Q: The target is the ribosome maturation factor RimM, from the Terrabacteria group: MSENIDYILIGKIVNTHGIKGEVKVMSETDFKSDRYHKNNKTYIDFNNEKIFVKIISFRSHKGFDLLTFEGLDDINLVEKYKGFSLYSENKKPKDLKKNEYHEVDLIGLEICQNNVIVGVINSIKTYPQCDYLEIKKNDGEMKLVPFLKEFVLDVDIQNKKVTIIEMEGLL

The starting minibinder is: QIYKNLLDGAIEFFKSEGVKADKKKYKKLFRKFMIALTKEEIFGFDRKDFKDEKVIKILRSVIKSQ

Predicted starting complex, target first:
Amino acid sequence: MSENIDYILIGKIVNTHGIKGEVKVMSETDFKSDRYHKNNKTYIDFNNEKIFVKIISFRSHKGFDLLTFEGLDDINLVEKYKGFSLYSENKKPKDLKKNEYHEVDLIGLEICQNNVIVGVINSIKTYPQCDYLEIKKNDGEMKLVPFLKEFVLDVDIQNKKVTIIEMEGLL
Amino acid sequence: QIYKNLLDGAIEFFKSEGVKADKKKYKKLFRKFMIALTKEEIFGFDRKDFKDEKVIKILRSVIKSQ
């Protein structure tokens, strides 16, 4: 039971698409490309049974996500999963680039300026220009910091700390 | 690469306004600009917006704060 904290809901299979095993998923995550990554372990919650599957392709189509699973390349193999939820393992892949951090790896990390903890990451806000760290300051005020190397000096997942520059108006 | 496009666009604007600076100073101006955009709640900014009147006003204010 406690080990199940390593999986998170990423979407719901709402329909099939075409005849070659694509499923249409309504996404529940802001980091879709990271969550649909083929190195992540995933499962379908099929009538309280975990059906483990491996995502081999992902594409966006008309506002929905289209996924395929290894070995499930025919509509007859996937149509039974219509209406069921898809879960992904909550881990950082070994070879992720810096700008591809998973949201769940960042939430709750302490924000440091000049070795002083000034707040914690509350969420990640995705906008067309860039991602922003939503920081809950020690006094409870929420501030946004661009998730860019000009502002974020270091991300240390192991020690649960993110270091940002000190600059007037930032926090 | 979003960061590179934003930084390059800002530097191009600063140069067009007559700012002569080294790389470190251009980056400081860029940081001030991004902070100002956040304060104004402008989050959908891209390269074409360097011609937007509100954005130009902010850019010029950042230049004058030197």

A: None of these binders has been made or tested; structures and binding effects alike are predictions.

Q: I'd welcome your opinion on whether I35V/D46E pushes predicted affinity up or down.

A: Down. On the binder's second helix, Val35 reaches the same target residues as Ile35: Phe151, Met167, Gly169 and Leu170. In the following loop, Glu46 gains contact with the target's Gln129, but the binder's Gly44 and Phe45 lose their backbone hydrogen bonds to it. Either edit could be responsible.

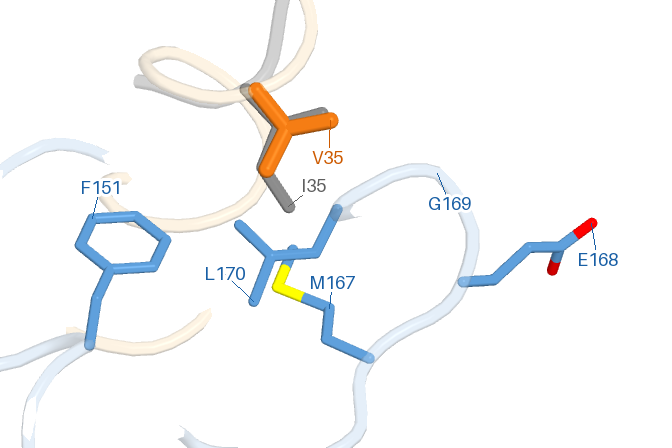
I35V near the target's Phe151, Met167 and Leu170, with the old side chain gray, the new one orange and target residues blue. Here and below, any dashes link polar atoms that lie close in one sampled model; the text follows the consensus of the predictions, so the two can differ.

Q: So if I introduce I35Y/F43V, does modelled binding go down?

A: Yes, sharply, and no reliable placement emerges. In the baseline, the binder's Phe43 lies against the target's Tyr127, Tyr132 and Leu144. Valine may underfill that patch, while tyrosine may crowd the one around binder position 35.

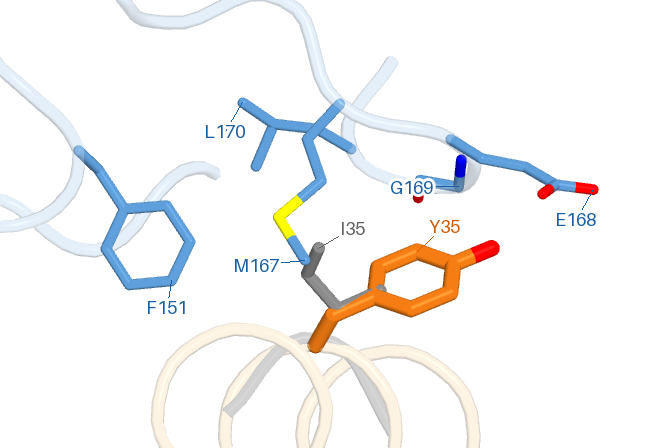
I35Y overlaid on the earlier pose, near the target's Phe151, Met167 and Leu170.

Q: Would I2A/F43I be considered an affinity-maturing change?

A: No, it erodes predicted affinity. Near the binder's N-terminus, the smaller Ala2 keeps the target's Gln129 but loses Cys130. Binder Ile43 retains phenylalanine's partners, yet the loop's backbone bonds to Gln129 disappear again, perhaps because isoleucine's branching alters its seating.

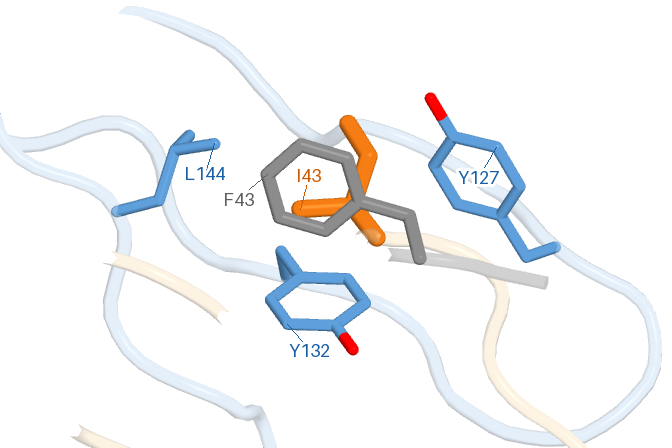
F43I beside the target's Tyr127, Tyr132 and Leu144.

Q: Is predicted binding lost with R31Y/D46N?

A: Yes, it declines steeply, leaving the complex uncertain. The binder's Arg31, on the second helix, forms a salt bridge with the target's Glu150 and touches Phe151 and Met167. Tyrosine cannot supply that charge. Since binder Asp46 has no lasting contact, R31Y is the likelier cause.

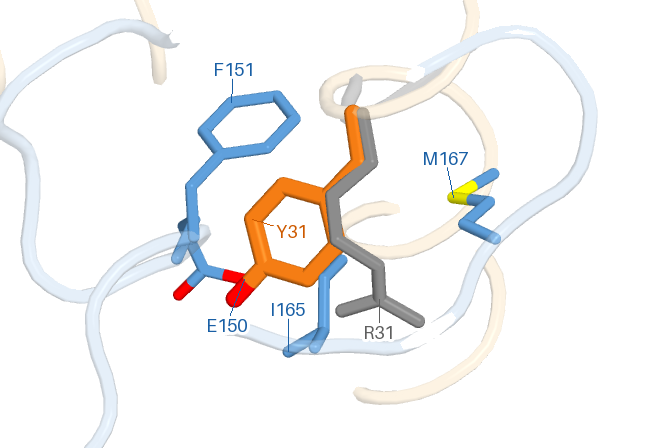
R31Y superimposed on the earlier pose, near the target's Glu150, Phe151 and Met167.

Q: Does I2N/F30V push computed affinity up or down?

A: Up, making this the baseline. Binder Asn2 hydrogen-bonds to the backbone of the target's Pro128, which isoleucine's side chain cannot do, and binder Tyr3 gains a backbone bond with Gln129. These may outweigh the losses: on the second helix, Val30 gives up phenylalanine's contacts with the target's Leu148 and Glu150, and Lys27 loses its salt bridge to Glu150.

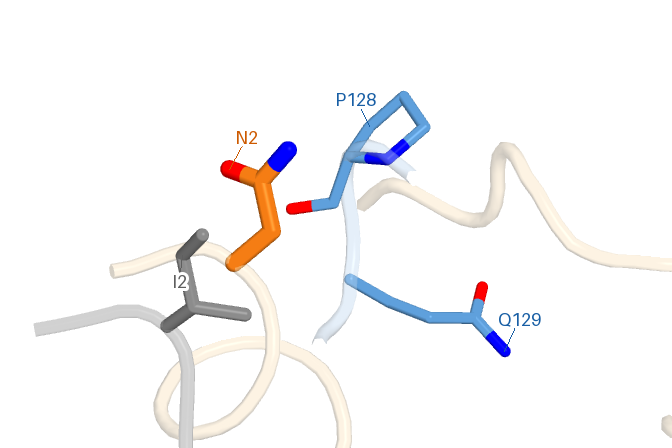
I2N by the target's Pro128 and Gln129, with the old binder laid onto the new pose.

Q: If I introduce F43L/G44E, does predicted binding go down?

A: Yes, it drops. Binder Leu43 keeps the target's Tyr127 and Tyr132 but loses Leu144. Binder Glu44 rests against the target's Pro128, which glycine only grazes. The loop may need glycine's flexibility, though this step cannot separate the edits.

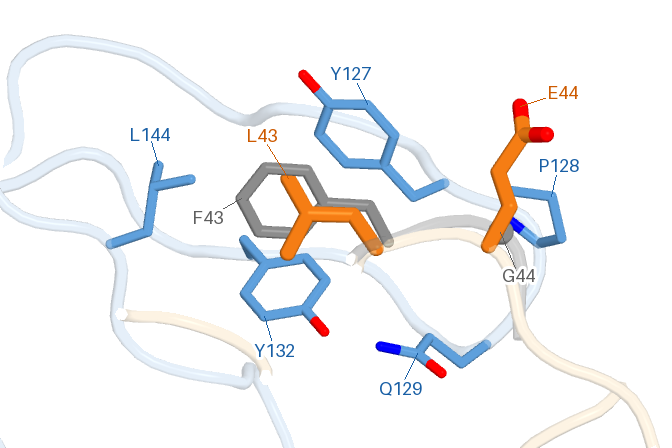
F43L/G44E near the target's Tyr127, Pro128, Tyr132 and Leu144.

Q: Would T38Y/G44I mature affinity in the predictions?

A: No, it erodes it severely, with no dependable binding arrangement. The binder's Thr38, on the second helix, touches the target's Leu144. A tyrosine ring may not fit there, and isoleucine may stiffen the binder's loop at position 44.

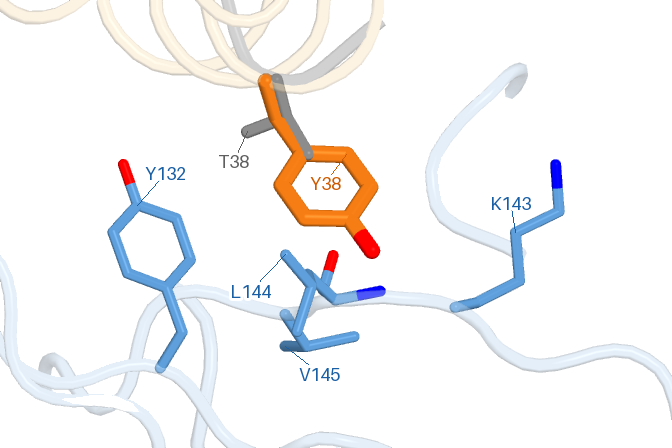
T38Y placed on the earlier pose, near the target's Tyr132 and Leu144.

Q: Is modelled binding lost with K28E/R31Y?

A: Yes, it declines, and the binder shifts. Its Glu28 touches the target's Met167 but sits near Glu168, where like charges may repel. Binder Tyr31 trades arginine's hydrogen bond to the target's Glu150 backbone for one to Leu144. Meanwhile, binder Met34 and Ile35 both lose the target's Phe151.

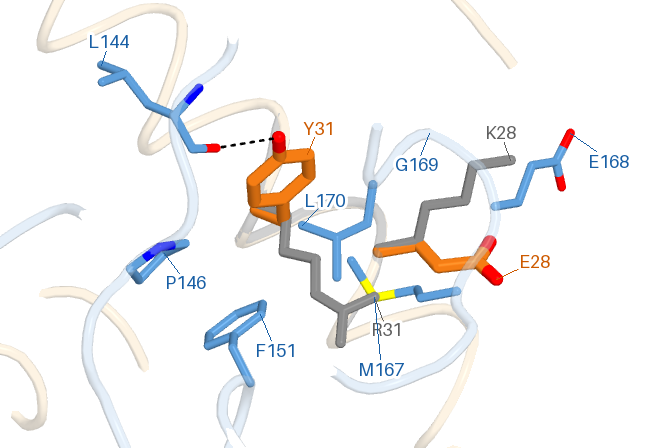
K28E/R31Y near the target's Leu144, Phe151 and Glu168, with the old binder overlaid on the new pose.

Q: What is your opinion of Q1N/F43A: predicted affinity up or down?

A: Far down, with no trustworthy placement. The binder's terminal Gln1 makes no steady contact, so suspicion falls on F43A. Alanine's methyl group could cover little of the target's Tyr127, Tyr132 and Leu144.

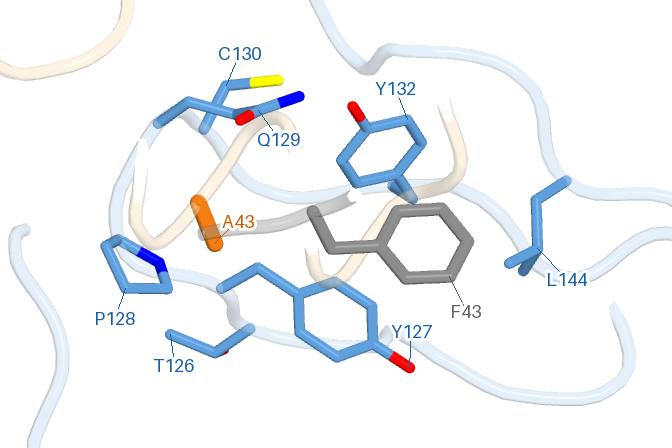
F43A overlaid on the earlier pose, among the target's Tyr127, Tyr132 and Leu144.

Q: So if I introduce M34L/F43Y, does computed binding go down?

A: Yes, greatly, though the contacts don't explain it. On the binder's second helix, Leu34 keeps methionine's target partners, Pro146 and Phe151, and binder Tyr43 keeps phenylalanine's. Leucine's branching or tyrosine's added hydroxyl might fit poorly.

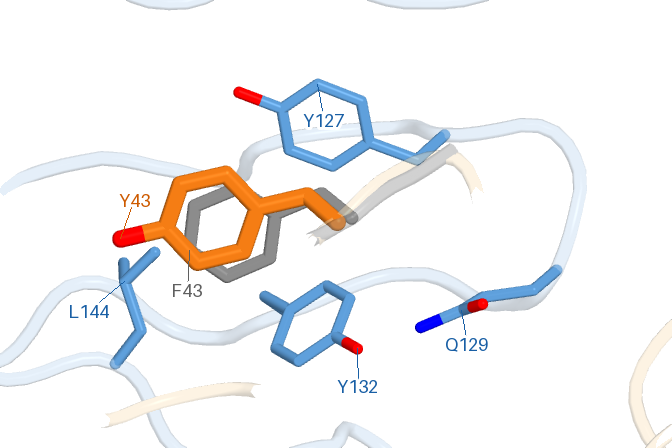
F43Y by the target's Tyr127, Tyr132 and Leu144, with the old binder superimposed on the new pose.

Q: Would I35V/K39E count as affinity-maturing?

A: No, expected affinity falls. One carbon shorter, binder Val35 this time misses the target's Leu170. A helical turn along, Glu39 only brushes the target's Gly169, which lysine rests against. It also adds negative charge near an acidic stretch of the target, which may hurt.

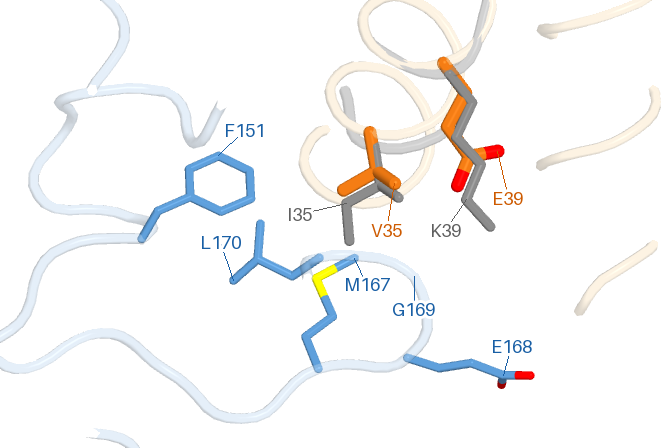
I35V/K39E near the target's Met167, Glu168, Gly169 and Leu170.

Q: Is predicted binding lost with K32R/M34I/I35A/F43L?

A: Yes, heavily, and the binder's position becomes uncertain. In the baseline, its Lys32, Met34 and Ile35 together cover the target's Pro146, Phe151, Met167 and Leu170. Alanine at 35 plausibly strips away too much hydrophobic surface, but four edits obscure the cause.

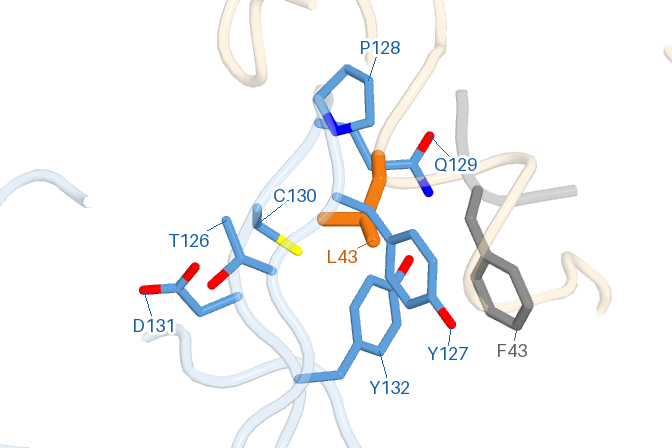
F43L set on the earlier pose, near the target's Tyr127, Gln129 and Tyr132.

Q: Does M34N/I35V push modelled affinity up or down?

A: Steeply down, without a credible complex. Both binder positions contact the target's Phe151. Asparagine would put a polar amide against that nonpolar ring, while valine shortens the neighbouring side chain.

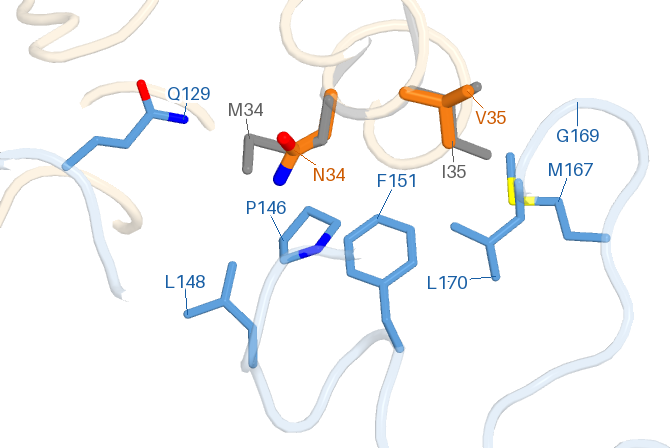
M34N/I35V near the target's Pro146, Phe151 and Met167.

Q: If I introduce L6I/I42L/F43W/G44Q, does predicted binding go down?

A: Yes, by a lot, and no placement is convincing. Leu6, on the binder's first helix, has no steady contact in the baseline, whereas its Ile42 makes a backbone bond to the target's Gln129. Rebuilding three consecutive loop residues may disturb that bond, and tryptophan may be too large beside the target's Tyr127 and Tyr132.

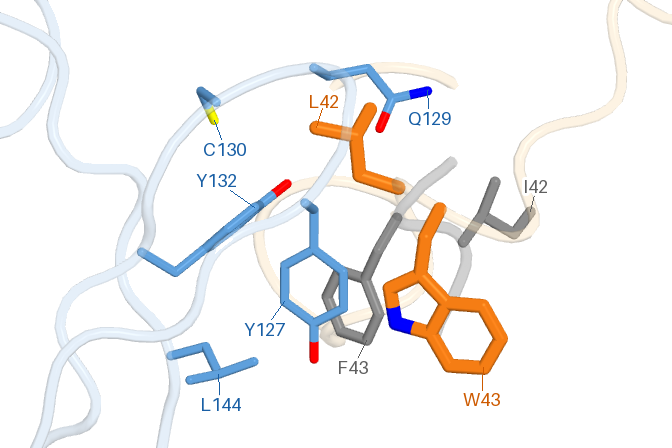
I42L/F43W near the target's Tyr127, Gln129 and Tyr132.

Q: Would K28H/R31K/T38I/F43L be considered affinity-maturing?

A: Yes, it matures predicted affinity and becomes the baseline. Binder His28 settles against the target's Met167, and Lys31 keeps a positive charge beside Glu150. Binder Ile38 reaches the target's Tyr132 and Pro146, nonpolar surfaces that probably suit it better than threonine. Binder Leu43 keeps all phenylalanine's partners and adds a backbone bond to Tyr132, although two backbone bonds to the target's Gln129 go. Leucine at 43 also appears in two unsuccessful steps, so its context seems to matter, and no single edit earns the credit.

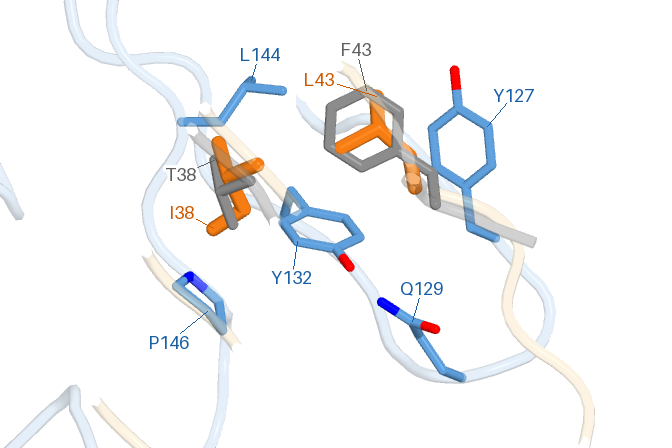
T38I/F43L among the target's Tyr127, Tyr132, Leu144 and Pro146.

Q: Is computed binding lost with V30F/F45I?

A: No, it's gained, and both edits join the baseline. The binder's restored Phe30 reaches the target's Leu148 and Glu150, which valine misses, while Ile45, like phenylalanine, only skims Gln129. The binder shifts, bringing its Tyr3 against the target's Gln129 and Cys130. This suggests the earlier gain came despite F30V.

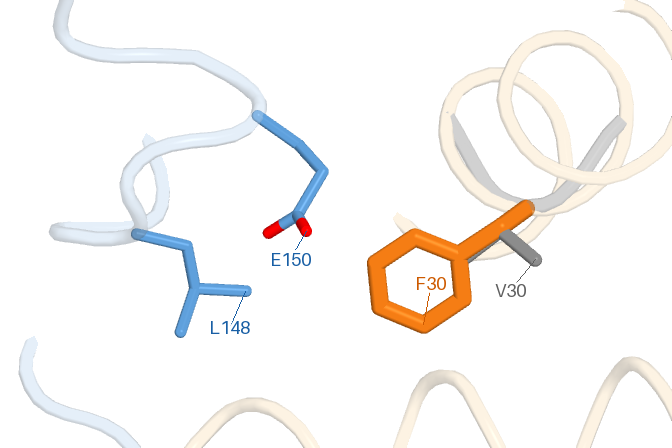
V30F by the target's Leu148 and Glu150, with the old binder laid onto the new pose.

Q: I'd welcome your opinion on whether K31F/I35K moves predicted affinity up or down.

A: Far down, with the complex left unresolved. Binder position 31 loses its positive charge beside the target's Glu150, while position 35 gains one against hydrophobic Phe151, Met167 and Leu170. Both look like chemical mismatches.

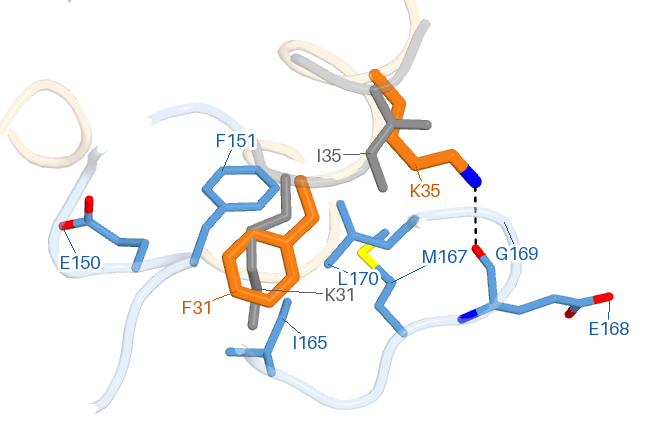
K31F/I35K overlaid on the earlier pose, near the target's Glu150, Phe151 and Leu170.

Q: So if I introduce Y3F/L6F/F30W/M34L, does modelled binding go down?

A: Yes, it drops. On the binder's first helix, Phe3 lacks tyrosine's hydroxyl and leaves the target's Gln129 and Cys130 for Glu150, while Phe6 finds no steady partner. Binder Trp30 adds the target's Phe151, but Leu34 loses Pro146. The added bulk apparently fails to compensate.

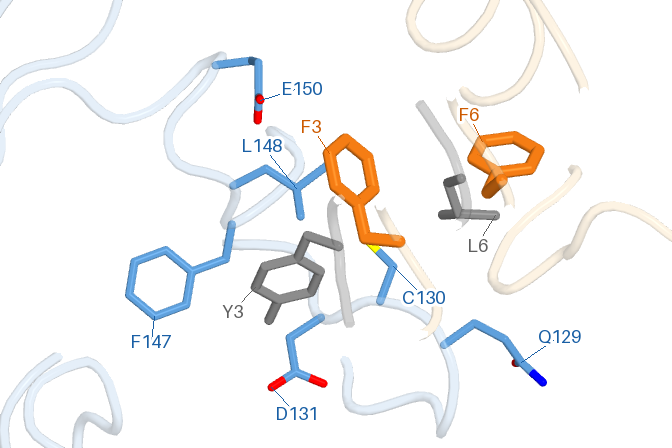
Y3F/L6F near the target's Gln129, Cys130, Leu148 and Glu150.

Q: Which design comes out best overall?

A: The one carrying I2N/K28H/R31K/T38I/F43L/F45I, with Phe30 restored. Its interface is confidently modelled, and it is predicted to bind far better than the start: QNYKNLLDGAIEFFKSEGVKADKKKYKHLFKKFMIALIKEEILGIDRKDFKDEKVIKILRSVIKSQ

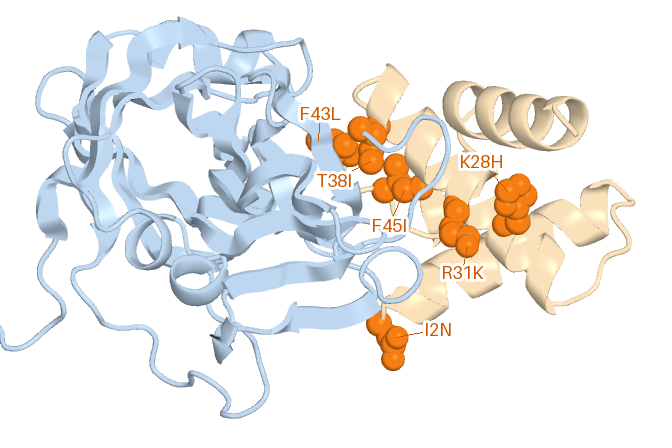
The final complex, with the target pale blue, the binder pale orange and side chains differing from the start as orange spheres.

Q: What does this target want from a binder?

A: The predictions favor a hydrophobic face on the binder's second helix: Phe30 against the target's Leu148, flexible Met34 against Pro146 and Phe151, Ile35 against Phe151, Met167 and Leu170, and Ile38 against Tyr132, Leu144 and Pro146. Binder position 31 suits a long, positive side chain beside the target's Glu150.

In the binder's loop, they favor leucine or phenylalanine at 43, against the target's Tyr127, Tyr132 and Leu144, followed by Gly44, whose backbone bonds to Tyr132. Near the binder's N-terminus, they favor Asn2 and Tyr3, the latter covering the target's Gln129, Cys130 and Leu148.

They disfavor binders with aromatic rings at 31, polar or charged residues at 34 and 35, a smaller residue at 35, small, beta-branched or larger residues at 43, any tested replacement of Gly44, or acidic groups near the target's Glu168. Because every step combines edits, these preferences remain inferences.